Client: My target is a Tubby C-terminal-like domain-containing protein from Rotaria, possibly just one domain: MTSAGIRRFQIEEHPTSLDQKFSIMDEDDNCLYTVKSTFFALGDKLTVMDSHGTELFKIRQQLKHIHLTFHIYNATSNDDNEDSKLASVKQVGFPLKHTLEIQSAYGDYSMKRNGGMTSSEYTLSKDDIQIAAIKRKCPAFAERYTVDIDERVHERDIPFILTLVITLWCAQRYRGQGSGS

The starting antibody Fv is: VH: EVQLQESGPSLVKPSQTLSLTCSVTGDSITSGIWSWIRKFPGNKLEYMGYIDSDGDTGYHPSLKSRISITRDTSKNQYYLQLNSVTTEDTATYYCARINSSYWGQGTSVTVSS VL: DIVLTQSPATLSVTPGDSVSLSCRASQSPLVPVHWYQQKSHESPRLLIKYDDELESGIPSRFSGSGSGTDFTLSINSVETEDFGMYFCQQSYNLLPTFGGGTKLEIK

Co-folded model of the target and the binder:
């Protein structure tokens, strides 16, 4: 990340809520986005909404892949089928599984943990250029992410980037595949 | 440098299946999203569908009942199959990496009796 | 889905003129808009990516702008090699849509 300005966001988990599983705030604590989840502890089916309750993105775990995989769908469609897919998020970097690779309508991104398995810091890059830094905390068993996004990133892309950060949580809370399809 | 090249027939009869091959060099088709696009007479472009790095596909809704995109990773090729063609399928067909300058040269396909 | 309407359909200009090509989306896209050029007997070439980023190797006389539903490709001082078709493209999903195109031709 350059010495240029950043935009800072906070993502806060609410472990006992489904309708506001996460709240996403700007630096002034204005709630810009909320995330609802089908399940309290699983990250396989989530929906990201704006401050007016308009659905923006749906995150759905895919079970028929060798790598842990999530699809992100455009939620403004009246149809949640495969043809509304915006992105595929895949966990790679065996055996540490420290990287998420993203192919999307926004471009190609990579999210990498900085350092070893215990690191709480991640770098998000687009086309191998760092565009965001993520710091993860888990006070009192609730996740909190601080997301610093390069000021030059287009404002339209920010909700999608914040959705990618939610997929970090999803990758730690995936639905098991042992007996499923 | 990534290069794409389409190959296949230039003439197909109505009701037959159009089959095209895209040969990719300079990059693996398991890296990225690879697509088929066509340009109709009159310069209208239509995005037909894609195959991603995992082999998952997505198709334009108007074509979904008769299109298939597949790949052979050992040959670094991906394929278009369009069933039950009509004269309205006459177009120049391109393979391309999504949202990029990496397009094949295009192959002209005429559907006529 | 999103329909992209490009106007005008044909634009006749003299080399040296500056022009703007319009692309209007039926609703605000969630994803970036791209612009392509296609000359006769050539494949489309990416000019502008992500609304306003100039693709490597593209002359600086090309620029992109826009927000909401209205997007513009500008060409300052058109050169003879610029004549051809221009398409905008957006992705509502991984299945992009193209505008109908604007033909830039010599007056």
């Amino acid at each position: 990340m350059t010495s240029a300005g950043i935009r800072r966001f906070q993502i806060e988990e609410h472990p006992t809520s489904l309708d506001q599983k996460f709240s996403i705030m700007d630096e002034d604590d204005n709630c810009l986005y909320t995330v609802k989840s089908t399940f309290f502890a699983l990250g396989d089916k989530l929906t990201v909404m704006d401050s007016h309750g308009t659905e923006l993105f749906k995150i759905r775990q895919q079970l028929k892949h060798i790598h842990l995989t999530f699809h992100i769908y455009n939620a403004t469609s009246n149809d949640d089928n495969e043809d509304s897919k915006l992105a595929s998020v895949k966990q790679v970097g065996f055996p540490l599984k420290h990287t998420l690779e993203i192919q999307s309508a926004y471009g190609d991104y990579s999210m990498k943990r900085n350092g070893g398995m215990t690191s709480s810091e991640y770098t998000l890059s687009k086309d191998d250029i760092q565009i965001a830094a993520i710091k993860r905390k888990c006070p009192a068993f609730a996740e909190r992410y601080t997301v610093d996004i390069d000021e030059r990133v287009h404002e339209r892309d920010i909700p999608f980037i914040l959705t990618l950060v939610i997929t970090l949580w999803c990758a730690q809370r995936y639905r098991g595949q042992g007996s499923g399809s | 440098e990534v290069q794409l090249q389409e190959s296949g027939p230039s003439l197909v009869k109505p009701s037959q299946t159009l089959s095209l091959t895209c040969s990719v060099t300079g990059d693996s088709i398991t890296s990225g999203i690879w697509s088929w696009i066509r340009k109709f007479p009159g310069n209208k472009l239509e995005y037909m569908g894609y195959i991603d790095s995992d082999g998952d596909t997505g198709y334009h809704p108007s074509l979904k009942s008769r299109i298939s995109i597949t790949r052979d990773t050992s040959k670094n090729q991906y394929y278009l199959q369009l069933n039950s063609v009509t004269t309205e399928d006459t177009a120049t067909y391109y393979c391309a990496r999504i949202n990029s300058s990496y397009w094949g040269q295009g192959t002209s396909v005429t559907v006529s009796s | 889905d999103i329909v992209l309407t490009q106007s005008p359909a044909t634009l006749s200009v003299t080399p040296g003129d500056s022009v703007s090509l319009s692309c209007r989306a039926s609703q605000s896209p969630l994803v970036p808009v791209h612009w392509y050029q296609q000359k006769s007997h050539e494949s489309p070439r990416l000019l502008i990516k992500y609304d306003d980023e100039l693709e490597s190797g593209i002359p600086s006389r090309f620029s992109g702008s826009g927000s909401g539903t209205d997007f513009t490709l500008s060409i300052n001082s058109v050169e003879t090699e610029d004549f051809g078709m221009y398409f905008c493209q957006q992705s509502y999903n991984l299945l992009p849509t193209f505008g109908g195109g604007t033909k830039l031709e010599i007056k």

Where does it sit?

Consultant: Across strands carrying target L86, K90 and Q103, loops at D83–K85 and A105–G107, and helical R156. Antibody residues are marked HC (heavy chain) or LC (light chain) and numbered sequentially along each; unmarked residues are the target's. All structures and binding effects here are computed, not measured.

Client: What do LC P32Q and LC N93S do?

Consultant: The CDR-L1 proline rests against Y106 and R156; the CDR-L3 asparagine hydrogen-bonds to the D83 backbone and touches S84. The modelled interaction gets stronger, making this mutant the baseline. Serine preserves both contacts, while glutamine keeps Y106 and trades R156 for a possibly helpful hydrogen bond to D157.

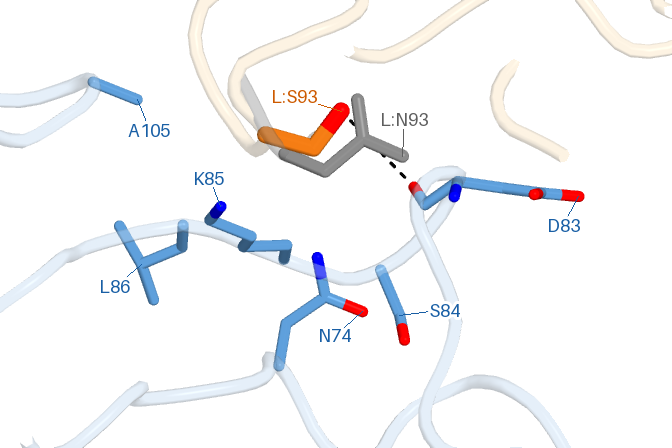
LC N93S near D83 and S84, with the old side chain gray, the new orange and target residues blue. Only one of the repeated predictions is pictured each time, with dashes for its possible hydrogen bonds; the text counts only contacts that most of the models share.

Client: And LC S28A with LC L95M?

Consultant: The serine has no lasting target contact, and the leucine lies against E82. Predicted affinity falls, so the baseline stands. Alanine makes no steady contact either, methionine shifts to D83, and LC Y50 loses a hydrogen bond to the G107 backbone, which may contribute.

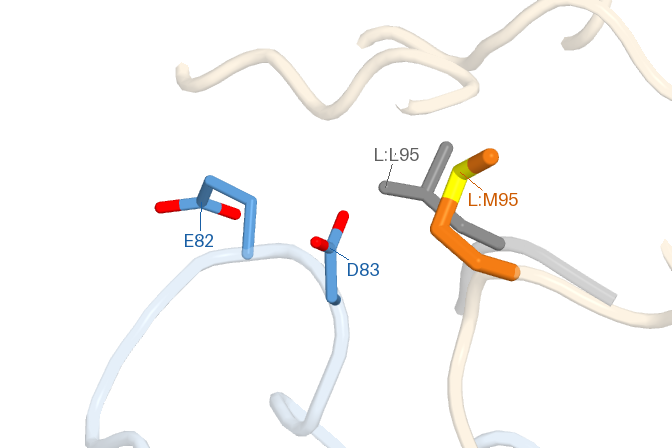
LC L95M beside E82 and D83.

Client: How about LC L30F and LC S93G?

Consultant: The leucine touches F57 and hydrogen-bonds through its backbone to Y106; the serine holds D83 and S84. The calculation strongly disfavors this mutant and cannot place it reliably. The ring may crowd its site, or glycine may loosen CDR-L3.

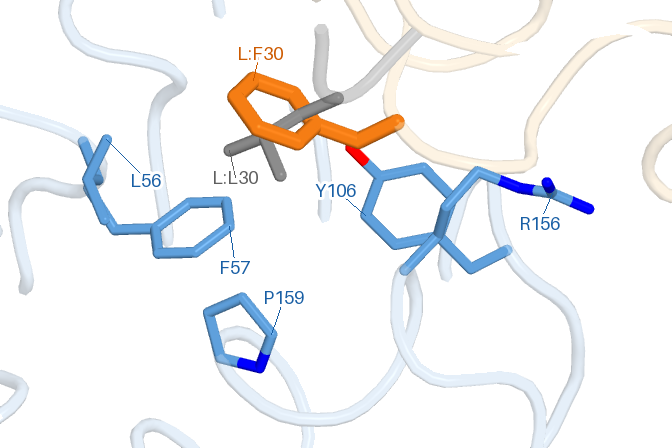
LC L30F overlaid on the baseline pose, near F57 and Y106.

Client: Suppose LC L30F comes with LC L94W?

Consultant: LC L94 pairs backbones with K85 and nestles against K85, L86, S104 and A105. Predicted affinity drops sharply. Phenylalanine meets L56 and P159, and tryptophan extends to A87, S88 and Q103, but HC I33 loses Q103 and HC D56 loses H65. Two bulkier residues may fit poorly despite their reach.

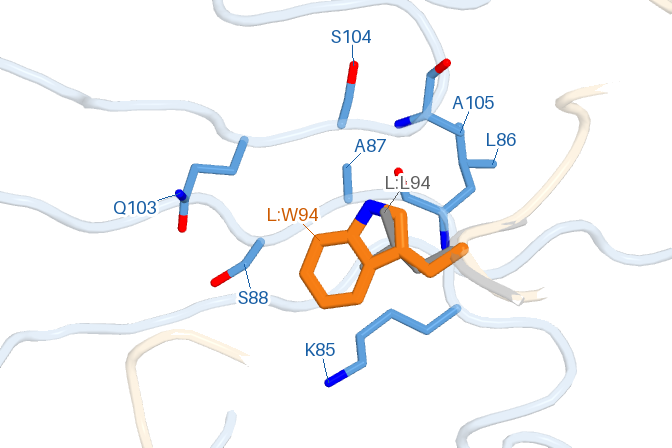
LC L94W among K85–S88 and Q103–A105.

Client: What about HC G58L with LC L30F?

Consultant: The CDR-H2 glycine only grazes E82, and the leucine sits by F57 and Y106. This is expected to hurt badly, with no dependable placement. LC L30F now appears in three heavily disfavored mutants, which casts suspicion on it, though it never appears alone.

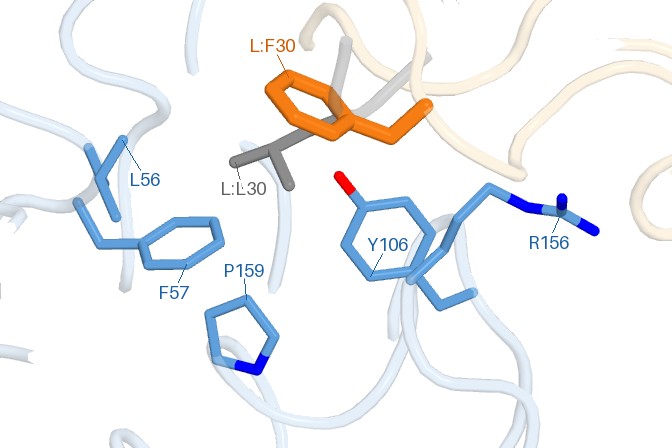
LC L30F overlaid on the baseline pose, with L56, F57 and P159.

Client: How do LC Q32V and LC L94F fare?

Consultant: The glutamine contacts Y106 and D157; the leucine lies between K85–L86 and S104–A105. Predicted affinity rises, and both join the baseline. Valine touches Y106 and R156, while phenylalanine keeps the backbone pairing and reaches A87 and Q103. Better nonpolar packing plausibly outweighs lost hydrogen bonds to D157, H65 and G107.

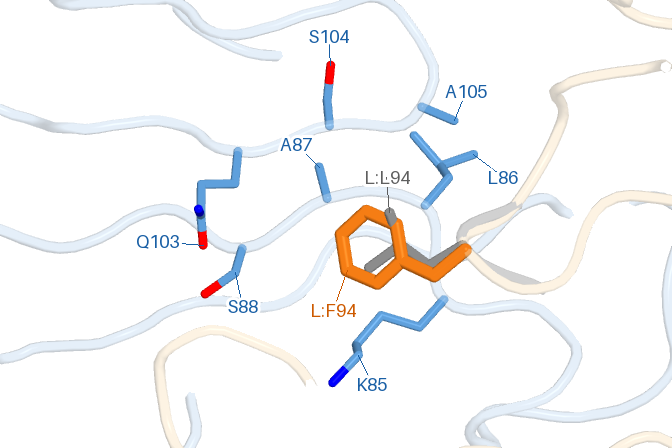
LC L94F beside K85, L86, A87 and Q103.

Client: What happens with HC D56N and HC G58D?

Consultant: The aspartate brushes H65, H71 and K85, and the glycine skims E82. The modelled interaction gets much weaker, and its geometry is uncertain. Moving a negative charge from beside K85 toward E82 could cause repulsion.

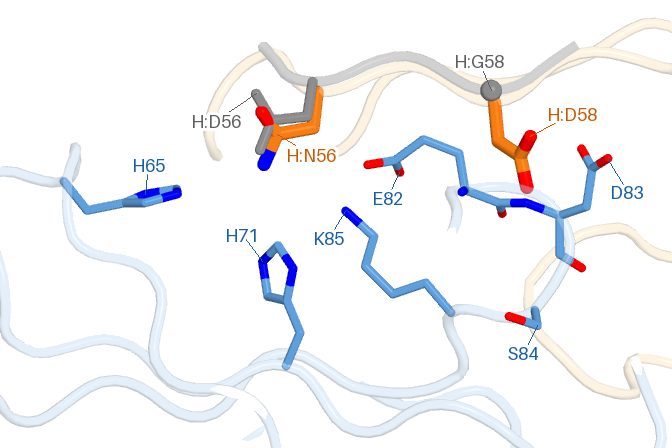
HC D56N and HC G58D overlaid on the baseline pose, near H65, E82 and K85.

Client: And LC V32A with LC F94L?

Consultant: Valine covers Y106 and R156, and phenylalanine spans K85–A87, Q103 and S104. The calculation disfavors the pair. Alanine scarcely reaches R156, and leucine gives up A87 and Q103 while regaining A105. Smaller side chains probably fill these spots less well.

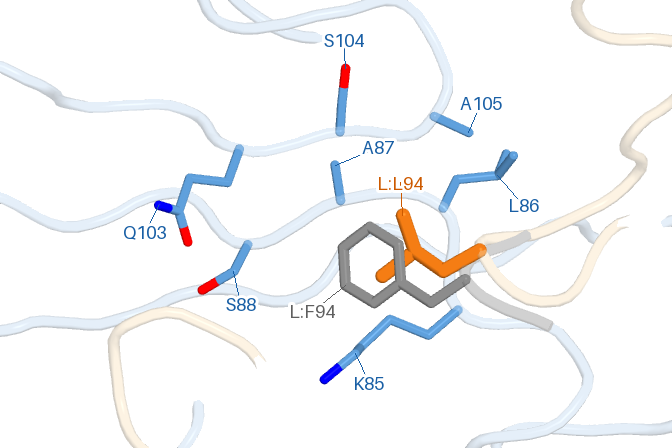
LC F94L between K85–A87 and Q103–A105.

Client: What of HC D56F and LC D51P?

Consultant: The HC aspartate lightly touches H65, H71 and K85; the LC one, in CDR-L2, forms a salt bridge with R156. Predicted affinity plunges, and no clear binding mode emerges. Proline cannot make that bridge and may distort the loop, though the added ring could also interfere.

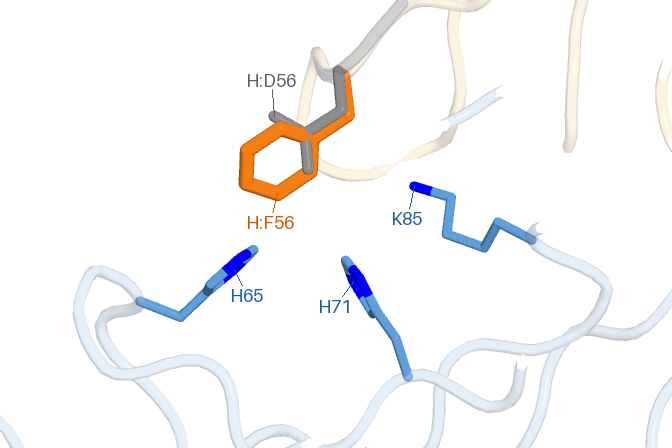
HC D56F overlaid on the baseline pose, near H65, H71 and K85.

Client: Would LC Y50W with LC F94N help?

Consultant: The tyrosine lies against Y106, G107 and K126, and the phenylalanine against the K85–A87 stretch. They are expected to hurt greatly, leaving the complex poorly defined. Asparagine likely sacrifices nonpolar packing, and tryptophan may be too large.

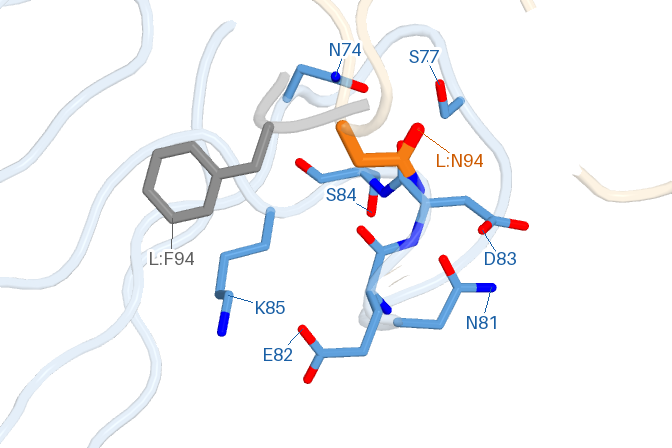
LC F94N overlaid on the baseline pose, with N74 and D83–K85.

Client: How about HC D54E and LC Y92E?

Consultant: The aspartate hydrogen-bonds to H65 and pairs with K90's charge. The tyrosine leans on N74 and T76, its backbone bonding to N74. The mutant is heavily disfavored by the calculation, without a trustworthy pose. A longer acid could miss its partners, and losing the ring could cost packing.

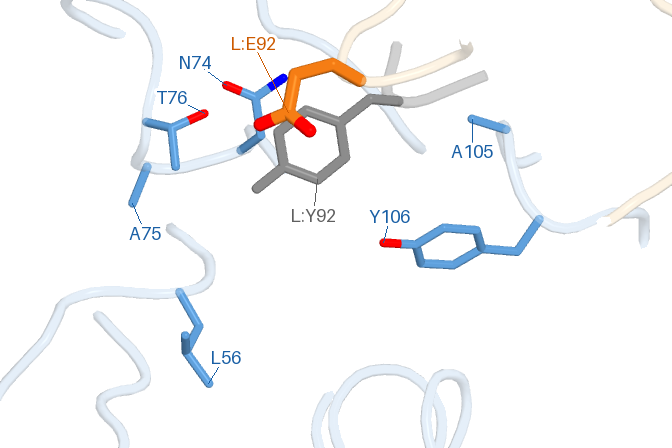
LC Y92E overlaid on the baseline pose, by N74 and T76.

Client: And both tyrosines, HC Y50M and LC Y50F?

Consultant: The first hydrogen-bonds to E82; the second meets Y106, G107 and K126. The modelled interaction weakens greatly, with no settled arrangement. Both changes remove a hydroxyl, so lost polar contact, particularly with E82, is a plausible cause.

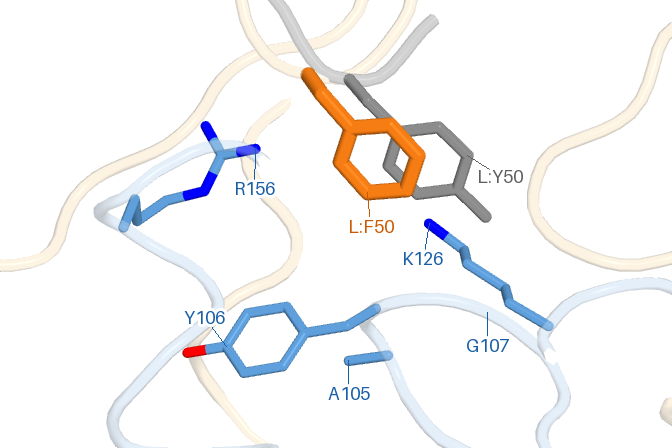
LC Y50F overlaid on the baseline pose, near Y106, G107 and K126.

Client: What does LC S91R do alongside LC F94L?

Consultant: The serine hydrogen-bonds to the A105 backbone, and the phenylalanine's contacts include A87 and Q103. Predicted affinity falls. Arginine hardly engages A105 or Y106, and leucine again loses A87 and Q103. New hydrogen bonds elsewhere, including HC N99 to the S104 backbone, apparently do not compensate.

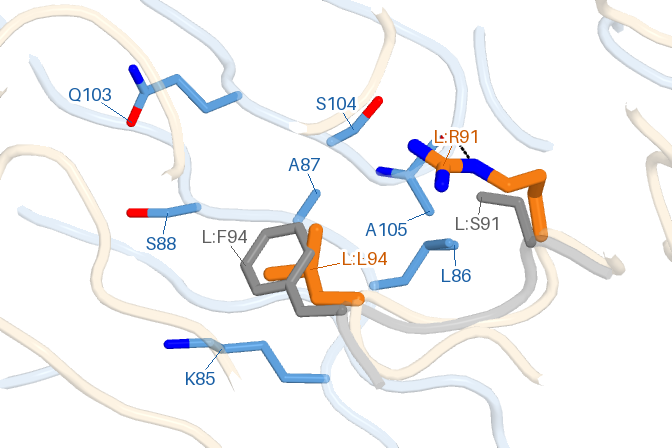
LC F94L and LC S91R near L86, A87 and A105.

Client: What about LC D51E and LC L95W?

Consultant: The aspartate bridges to R156, while the leucine just brushes D83. The calculation is strongly against this mutant and leaves its position unresolved. Glutamate keeps the charge, so its length or tryptophan's bulk may be responsible.

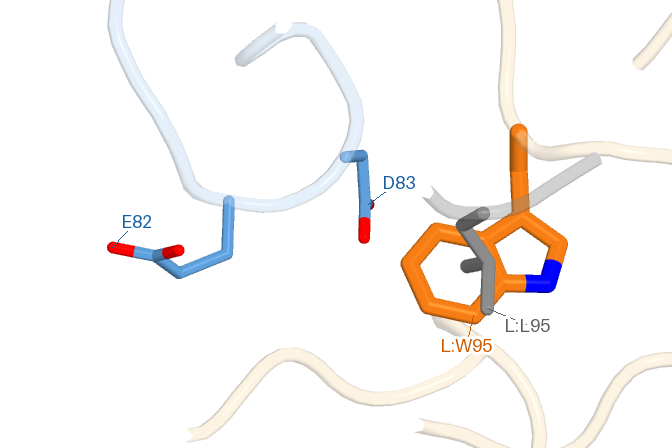
LC L95W overlaid on the baseline pose, beside E82 and D83.

Client: And LC S91W with LC P96S?

Consultant: The serine bonds to the A105 backbone; the proline has no stable target contact. The modelled interaction strengthens, so both enter the baseline. Tryptophan packs against A105, LC F94 now touches it too, and HC N99 hydrogen-bonds to the S104 and A105 backbones. Covering this alanine may help, while the new serine, with no steady contact, could act through loop shape.

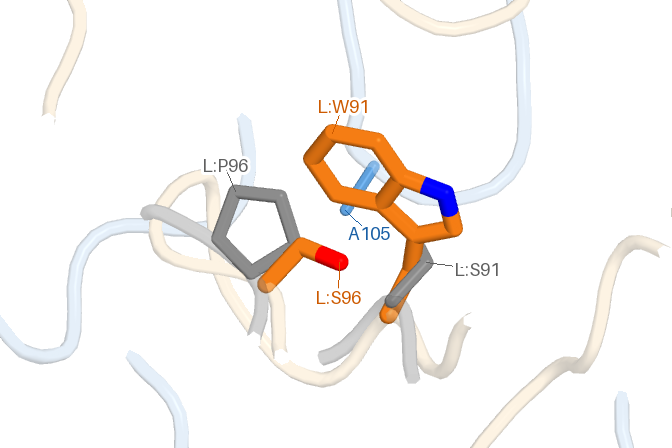
LC S91W and LC P96S, shown with A105.

Client: How do HC G58R and LC F94A compare?

Consultant: The glycine is barely within reach of E82; the phenylalanine contacts K85–A87, S104 and A105. Predicted affinity falls steeply, with no credible placement, and the baseline stays. Alanine probably leaves a gap. Leucine, aspartate and arginine at HC 58 all occur in strongly disfavored pairs, suggesting limited room.

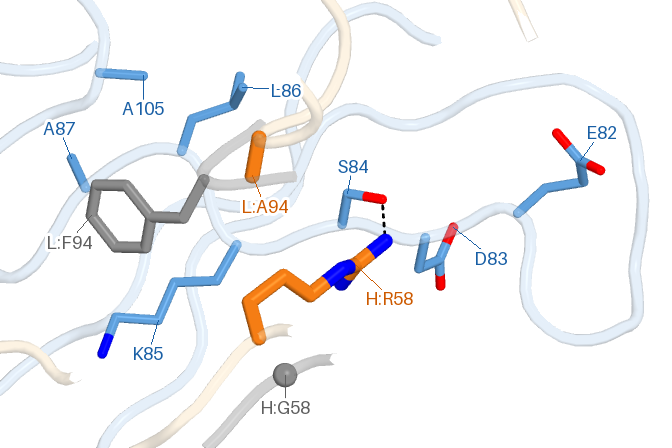
LC F94A and HC G58R near E82–A87 and A105.

Client: Which design comes out best?

Consultant: The one carrying LC P32V, LC S91W, LC N93S, LC L94F and LC P96S. Its interface is confidently modelled, and the calculation favors it far above the start: VH: EVQLQESGPSLVKPSQTLSLTCSVTGDSITSGIWSWIRKFPGNKLEYMGYIDSDGDTGYHPSLKSRISITRDTSKNQYYLQLNSVTTEDTATYYCARINSSYWGQGTSVTVSS VL: DIVLTQSPATLSVTPGDSVSLSCRASQSPLVVVHWYQQKSHESPRLLIKYDDELESGIPSRFSGSGSGTDFTLSINSVETEDFGMYFCQQWYSFLSTFGGGTKLEIK

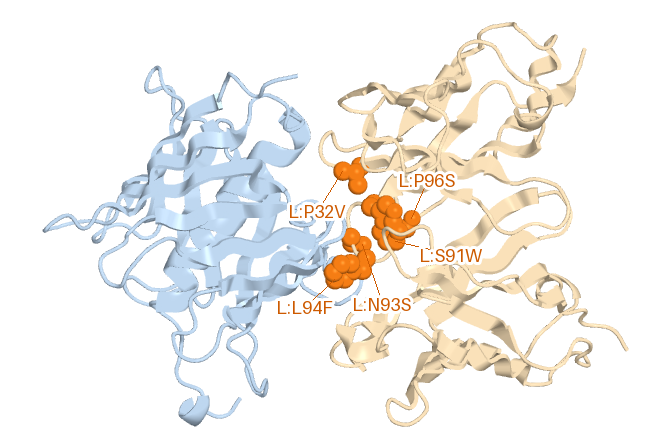
The final complex, with the target pale blue, the antibody pale orange and side chains differing from the start as orange spheres.

Client: So what does this target want?

Consultant: The predictions favor nonpolar packing framed by polar contacts. That means phenylalanine at LC 94 against K85–A87, tryptophan at LC 91 on A105, valine at LC 32 against Y106 and R156, and leucine at LC 30 by F57. Around them, they favor keeping the tyrosines at HC 50, LC 50 and LC 92, and the aspartates pairing HC 52 with K85, HC 54 with K90 and LC 51 with R156.

They discourage shrinking LC 94, enlarging LC 30, LC 95 or HC 58, and adding negative charge near E82. Because every mutant carries two changes, each single-position preference remains an inference.